Q: A tryptophan sits in a loop of the target, a PPOX class putative F420-dependent enzyme from Streptomyces. What suits the surface around it? Here are the sequences.

Target: MSEAAAIRAGREAEIEAENEAENEAENEAAIRERLDRENNVWLCTVRPDGSPHVTPVWFVFLRSRWWIGSDGGSVKVRNIEKEPRVSLALEDGRFPVVAEGDAVLHRAPFPADITEAFAVKYGWDVSAPHRPGETRVLLEVPVRRWLLAGTAQ

Starting minibinder: GVVLYASNDADDEEPDPEAQREAARILAENWDEVEAQFREQLGSVRNSEEILEKLREFAETGESLFAVLRDDGDITLFYEAISISLRVV

Modelled complex:
């Protein structure tokens, strides 16, 4: 490979990386109003036997990631402990918003900006246990990719 | 009496027809206490009046919500991303 060809290949890789970063920012901005407005997201996790599990959850979207509160003993948390790859889909399939990422589990204390965001969006304290013996967990899902960011298909 | 617990933790569980009937009965027989506990725990929540209306409809009909019997003996009702557990005391 000539030196000129190696330089061209390096520049092309830089341009591709910049285009991907711009596309991610544009997708997030285009759907931001929906992320602030939408009550539920469908969270898909993988059971230990490989079968899918899908359930609606409350969420906030900050710092380019999804944040979800859950009971530490729930099926979705147990699934994520074994297999962190998840998918998230908003409810209206005519205007699909789908994201993928690897979930990260957090114990208390939760970040204050996240707790406040849940209080603002839902009137609810995401960190407070609601049942005797409940341990709260915060799921963080950084977006690895947006699969759909468009109009009705 | 009844103790009500609420969570943003809807899990996928198998329906239980006996749990359906028992939950509807408990809610109907204890409605004022259930409503008071709901408002205390979830009254500030975004869709609280919609959720409470679904609970009232279920208490009257046994049909508008999904109920399961949990391993700890509680009966749990699901509406969207909300679960509401009932414990008889």
């Amino acid at each position: 490979m000539s030196e000129a060809a190696a330089i061209r290949a390096g520049r092309e890789a830089e341009i591709e990386a910049e285009n991907e970063a711009e596309n991610e920012a544009e997708n997030e901005a285009a759907i931001r109003e929906r992320l602030d407005r939408e009550n539920n997201v469908w969270l898909c996790t993988v059971r230990p036997d490989g079968s899918p599990h899908v359930t609606p959850v409350w969420f906030v979207f900050l710092r380019s990631r999804w944040w979800i509160g859950s009971d530490g003993g729930s099926v979705k948390v147990r699934n994520i402990e074994k297999e962190p790859r998840v998918s998230l889909a908003l409810e209206d399939g005519r205007f699909p918003v789908v994201a993928e990422g690897d979930a990260v589990l957090h114990r208390a204390p939760f970040p204050a900006d996240i707790t406040e965001a849940f209080a603002v969006k839902y009137g609810w304290d995401v960190s407070a246990p609601h049942r005797p013996g409940e341990t709260r967990v915060l799921l963080e899902v950084p977006v690895r990719r947006w699969l759909l960011a468009g109009t009705a298909q | 009496g009844v103790v009500l617990y609420a969570s943003n933790d809807a899990d996928d569980e198998e329906p239980d027809p006996e749990a359906q009937r028992e939950a509807a009965r408990i809610l109907a027989e204890n409605w004022d206490e259930v409503e008071a506990q709901f408002r205390e725990q979830l009254g500030s929540v975004r869709n609280s009046e919609e959720i409470l209306e679904k609970l009232r409809e279920f208490a009257e009909t046994g049909e508008s919500l999904f109920a399961v019997l949990r391993d700890d003996g509680d009966i749990t009702l699901f509406y969207e991303a909300i679960s509401i557990s009932l414990r008889v005391v």

A: That is the target's Trp58, which the binder's Asn8, Val45, Ala81 and Ile82 all touch. Every structure and outcome here is a model's prediction, unverified by measurement.

Q: The binder's Leu42, in the first helix, has no lasting target contact. How does L42M rate for binding?

A: Beneficial, the predictions say, so it becomes the reference, the design that further mutations build on. Met42 reaches the target's Trp124, probably because its longer, flexible side chain can settle against the ring.

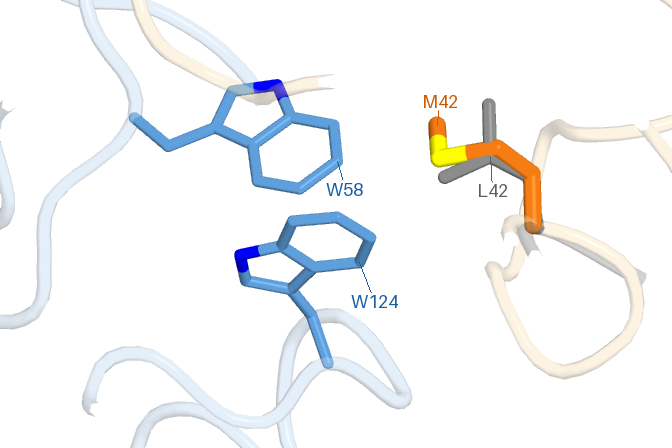
L42M beside target Trp58 and Trp124, with the old side chain gray, the new one orange and target residues blue. In every panel, a dashed line is a polar contact in that particular model; the text follows the consensus of the predictions, so the two can differ.

Q: The binder's loop residue Asn8 touches target Trp58 and Trp124 and hydrogen-bonds to Trp124 and Arg136. Does N8F tend to improve or spoil binding?

A: It is predicted to spoil it, so the reference stands. Phe8 touches both tryptophans without the hydrogen bonds, and may be too bulky here.

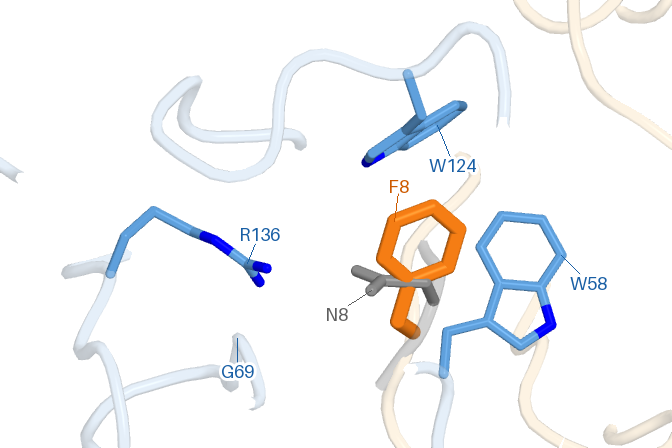
N8F amid target Trp58, Gly69, Trp124 and Arg136.

Q: In the binder's strands, Tyr5 lies against target His130, Arg131 and Pro132, and Ile82 against Trp58. Could Y5H+I82M give a tighter hold?

A: No, a looser predicted hold. Met82 still meets Trp58, but His5 keeps only Arg131. The smaller ring may cover too little, though either mutation could be responsible.

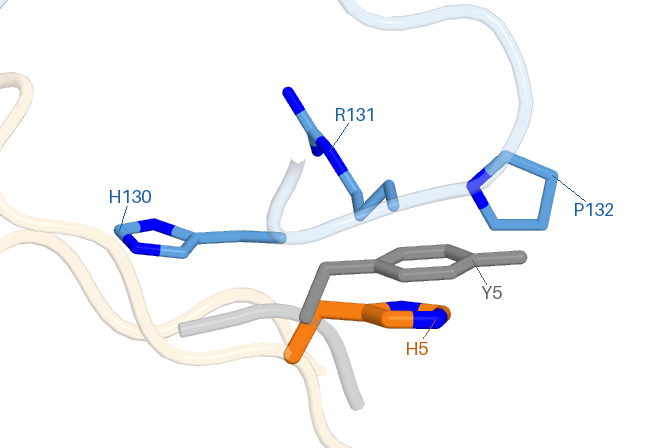
Y5H beside target His130, Arg131 and Pro132.

Q: The binder's loop residue Asp12 forms a salt bridge with target Arg47 and a hydrogen bond with His53, while Asn8 meets the tryptophans. Could N8A+D12L cost some grip?

A: No, the modelled grip tightens, making this the reference. Ala8 retains both tryptophans. Leu12 rests on target Thr55 and Pro56 and makes backbone hydrogen bonds to His53 and Thr55. The loop may sit more snugly, but neither mutation earns the credit alone.

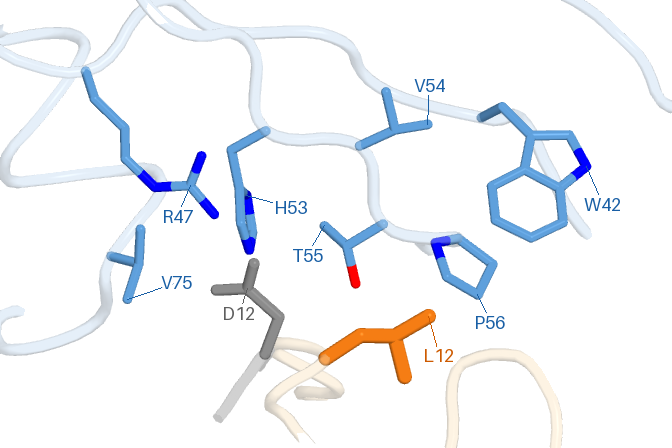
D12L with target Arg47, His53, Thr55 and Pro56.

Q: The binder's loop residue Ser44 hydrogen-bonds to the backbone of target Gly123, and Ser85, in the fourth strand, grazes Arg131. How does S44G+S85I rate?

A: Very harmful, by prediction, and it is discarded. The binder cannot be placed reliably on the target, so there are no contacts to explain the drop.

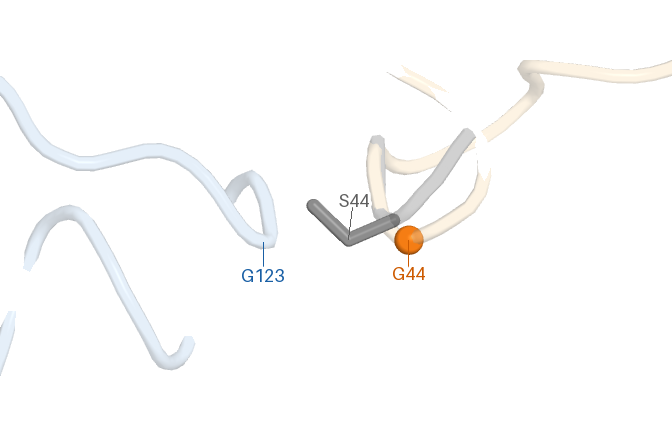
S44G beside target Gly123.

Q: The binder's Leu12 rests on target Thr55 and Pro56. Its loop residue Arg46 bonds to the backbones of target Lys121 and Tyr122. Does L12D+R46K improve or spoil binding?

A: It seems to do neither in the model, so the reference stays. Asp12 only brushes the target, while Lys46 keeps Tyr122 and bonds to target Val120's backbone. Lysine plausibly stands in for arginine, and leucine looks dispensable in this pairing.

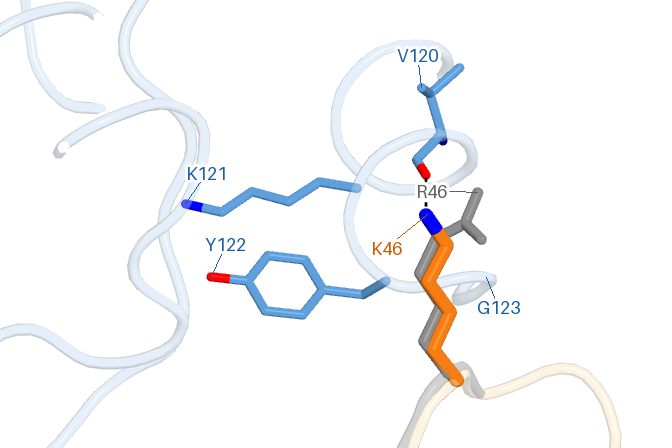
R46K with target Val120, Lys121, Tyr122 and Gly123.

Q: The binder's Tyr5 covers target His130 through Pro132, and Leu12 bonds to His53 and Thr55. Could Y5M+L12Q tighten the hold?

A: No, a looser hold is expected. Met5 keeps a backbone bond to His130 but packs only against Arg131, and Gln12 finds no stable partner. Lost packing at either position could explain it.

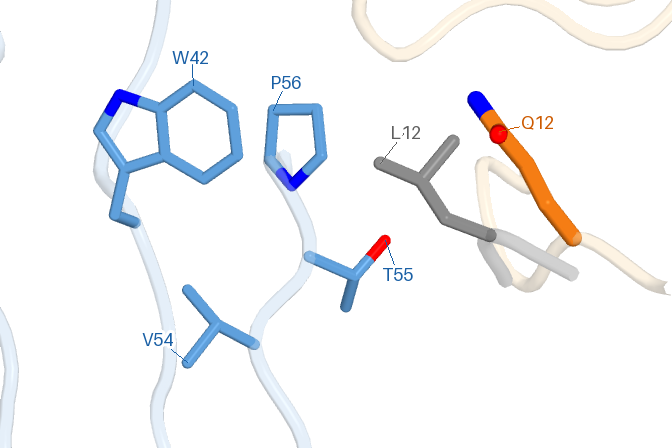
L12Q near target Trp42, Val54, Thr55 and Pro56.

Q: The binder's loop residue Asn47 skims target Asn39 and Trp58, and Asp74, in the third strand, pairs with Arg131. Could N47Q+D74E cost some grip?

A: No, the computed grip tightens, and both join the reference. Gln47 skims the same residues and Glu74 keeps the salt bridge. Each side chain is one carbon longer, but the contacts do not explain the gain.

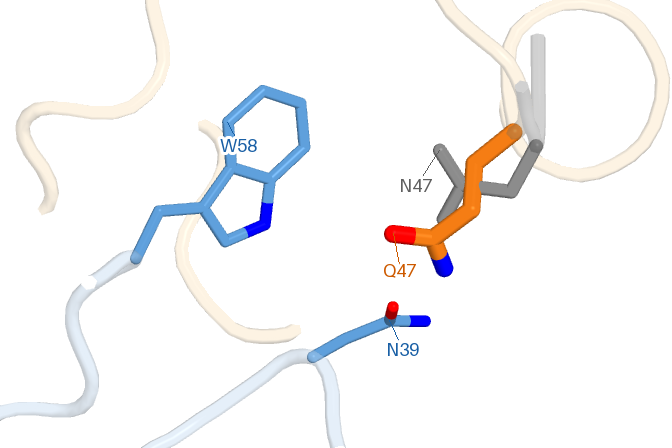
N47Q beside target Asn39 and Trp58.

Q: How does Y5Q+S44G rate, given the binder's Tyr5 on target His130 through Pro132 and its Ser44 bonded to Gly123?

A: Most likely harmful, as modelled. Gln5 touches only Arg131, Gly44 loses the bond, and binder Val45 leaves target Trp124. Removing either the aromatic ring or the serine hydroxyl could be to blame.

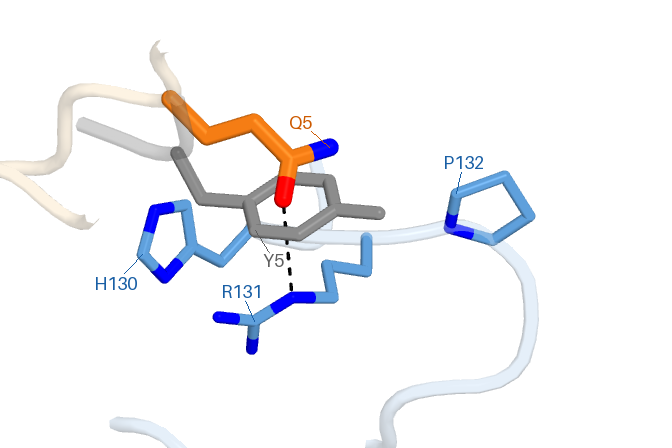
Y5Q with target His130, Arg131 and Pro132.

Q: The binder's loop makes backbone hydrogen bonds from Ala10 to target Thr55 and Lys76, and from Leu12 to His53 and Thr55. Does A10S+L12E improve or spoil binding?

A: The prediction is that it spoils it. Ser10 keeps Lys76 and Glu12 bonds to His53, but both let go of Thr55, which may unseat the loop.

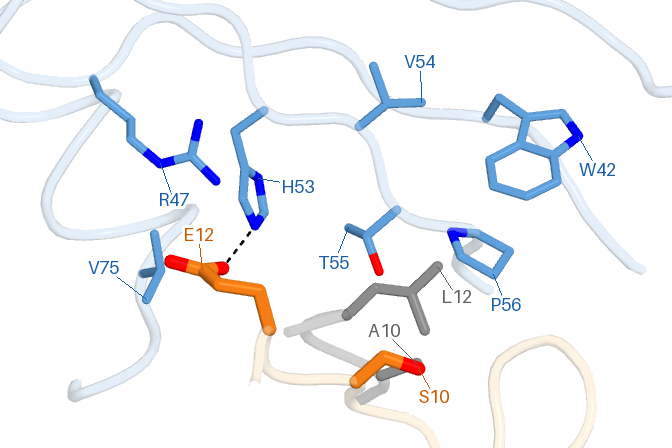
A10S+L12E near target His53, Thr55, Pro56 and Val75.

Q: The binder's Leu12 leans on target Thr55 and Pro56, while its loop residue Ser64 has no regular contact. Could L12A+S64T give a tighter hold?

A: No, the predicted hold stays similar, and the reference is unchanged. Thr64 remains unengaged. Ala12 loses Pro56 yet keeps both backbone bonds, suggesting that a large side chain is unnecessary there.

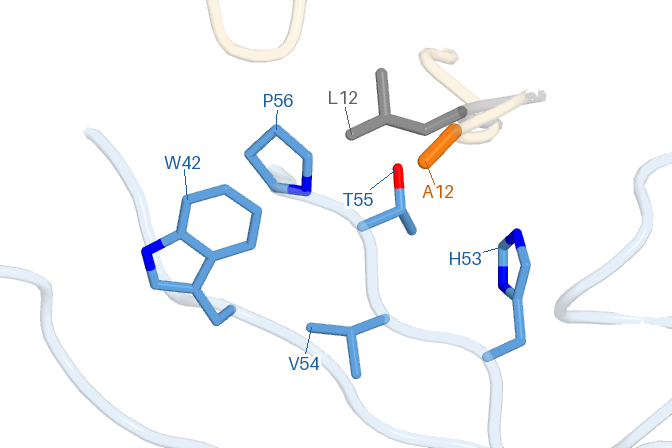
L12A with target His53, Thr55 and Pro56.

Q: The binder's loop residue Asp11 touches target Ser74, bonds to Val75's backbone and forms a salt bridge with Lys76. Its Ile82 meets Trp58. Could D11W+I82L cost some grip?

A: Yes, the modelled grip loosens greatly. Leu82 stays on Trp58, but Trp11 makes no lasting contact, and binder Ala10 and Leu12 lose backbone bonds. A small acid probably suits the start of this target helix, where backbone amides and a lysine can meet its charge, though this round does not isolate D11W.

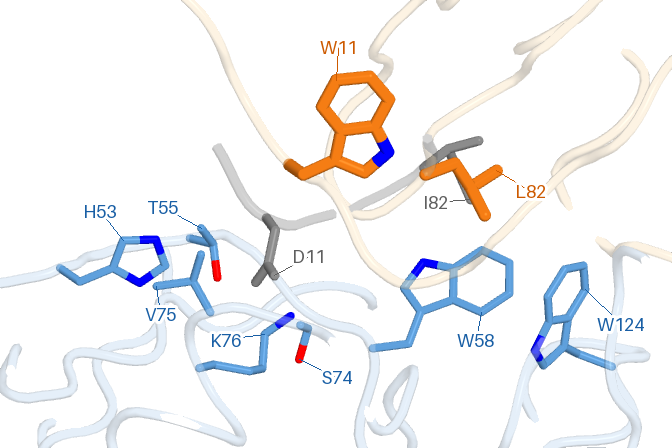
D11W+I82L with target Trp58, Ser74, Val75 and Lys76.

Q: The binder's Ala8 sits against both target tryptophans, and Arg46 bonds to the backbones of Lys121 and Tyr122. How does A8R+R46E rate?

A: Very harmful, according to the model. Arg8 keeps the tryptophans and adds target His130, while Glu46 disengages. Arginine may crowd position 8, and glutamate's side chain cannot donate a hydrogen bond to a backbone carbonyl.

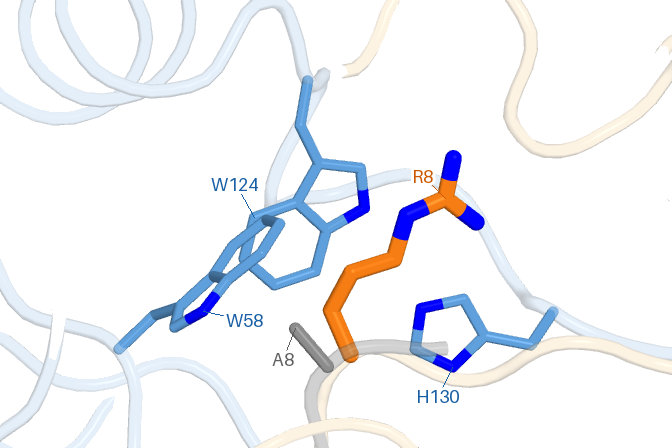
A8R amid target Trp58, Trp124 and His130.

Q: Does R46E+I82L improve or spoil binding, starting from those Arg46 bonds and the binder's Ile82 on Trp58?

A: It is expected to spoil it. Leu82 retains Trp58, and Glu46 merely grazes target Tyr122. An acid may be unwelcome near target Lys121, although I82L could contribute.

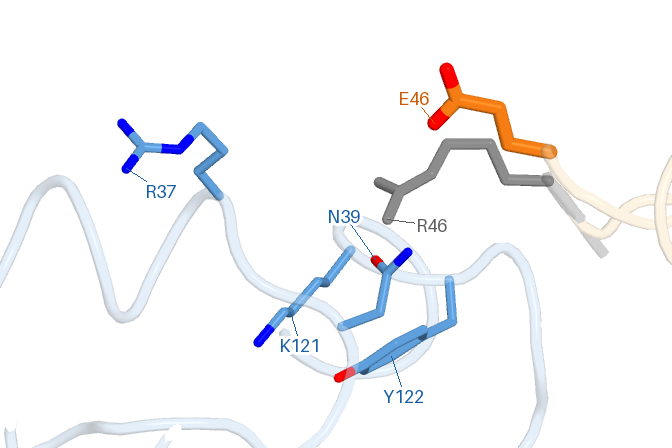
R46E near target Arg37, Asn39, Lys121 and Tyr122.

Q: With the binder's Ala8 on the tryptophans and Leu12 on target Thr55 and Pro56, could A8N+L12E tighten the hold?

A: No, the computed hold is looser. Asn8 trades the tryptophans for hydrogen bonds to target Gly69 and Arg136, Glu12 comes away, and binder Ala10 loses both backbone bonds. The new polar contacts apparently fail to make up for the losses.

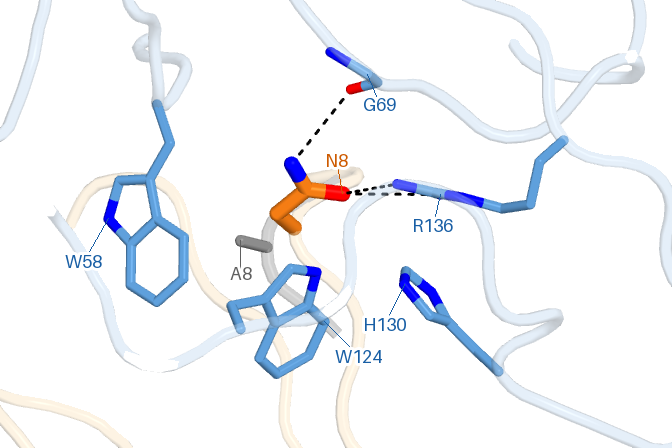
A8N with target Trp58, Gly69, Trp124 and Arg136.

Q: The binder's Asp11 engages target Ser74 through Lys76, and Leu12 engages His53, Thr55 and Pro56. Could D11Q+L12H cost some grip?

A: Yes, the predicted grip loosens. Gln11 only brushes Ser74, and His12 keeps just Pro56. Losing the charge that pairs with Lys76 is a plausible cause, as are the missing backbone bonds.

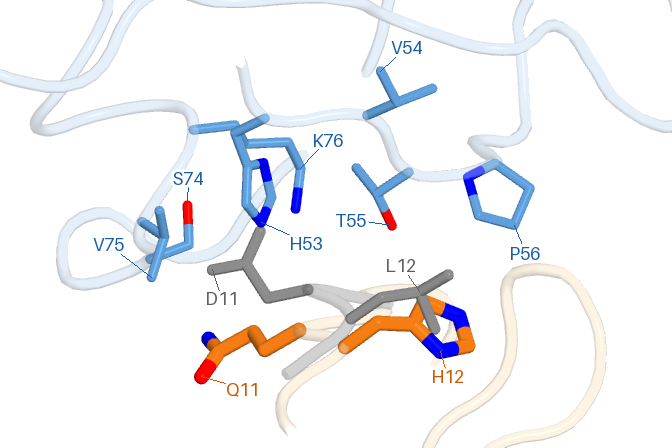
D11Q+L12H with target His53, Thr55, Pro56, Ser74, Val75 and Lys76.

Q: Which design comes out best overall?

A: The reference carrying L42M+N8A+D12L+N47Q+D74E, which is predicted to bind far better than the start.

Its sequence: GVVLYASADADLEEPDPEAQREAARILAENWDEVEAQFREQMGSVRQSEEILEKLREFAETGESLFAVLRDDGEITLFYEAISISLRVV

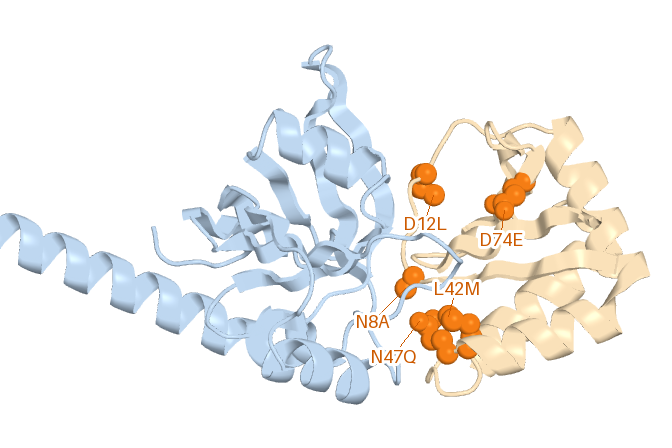
The whole final complex, with the target pale blue, the binder pale orange and side chains that differ from the start as orange spheres.

Q: What does this target want from a binder?

A: The predictions favor nonpolar packing on target Trp58 and Trp124, from a small Ala8 together with Val45, Ala81 and Ile82. Methionine at binder position 42 is the only gain shown in isolation, though its Trp124 contact is not steady in the final design.

They also favor a binder loop with Asp11 paired to target Lys76, and backbone bonds from positions 10 and 12 to Thr55. Leucine or alanine serves at 12. Elsewhere they prefer the binder's aromatic Tyr5 across target His130 through Pro132, acidic Glu74 at Arg131, Ser44's hydroxyl at Gly123, and a positive residue at 46 beside Tyr122.

They disfavor bulk at binder position 8, losing the acid at 11, an acid at 46, replacing Tyr5 or Ser44, and glutamate, glutamine or histidine at 12. Most of this comes from paired mutations, so each position's share remains an inference.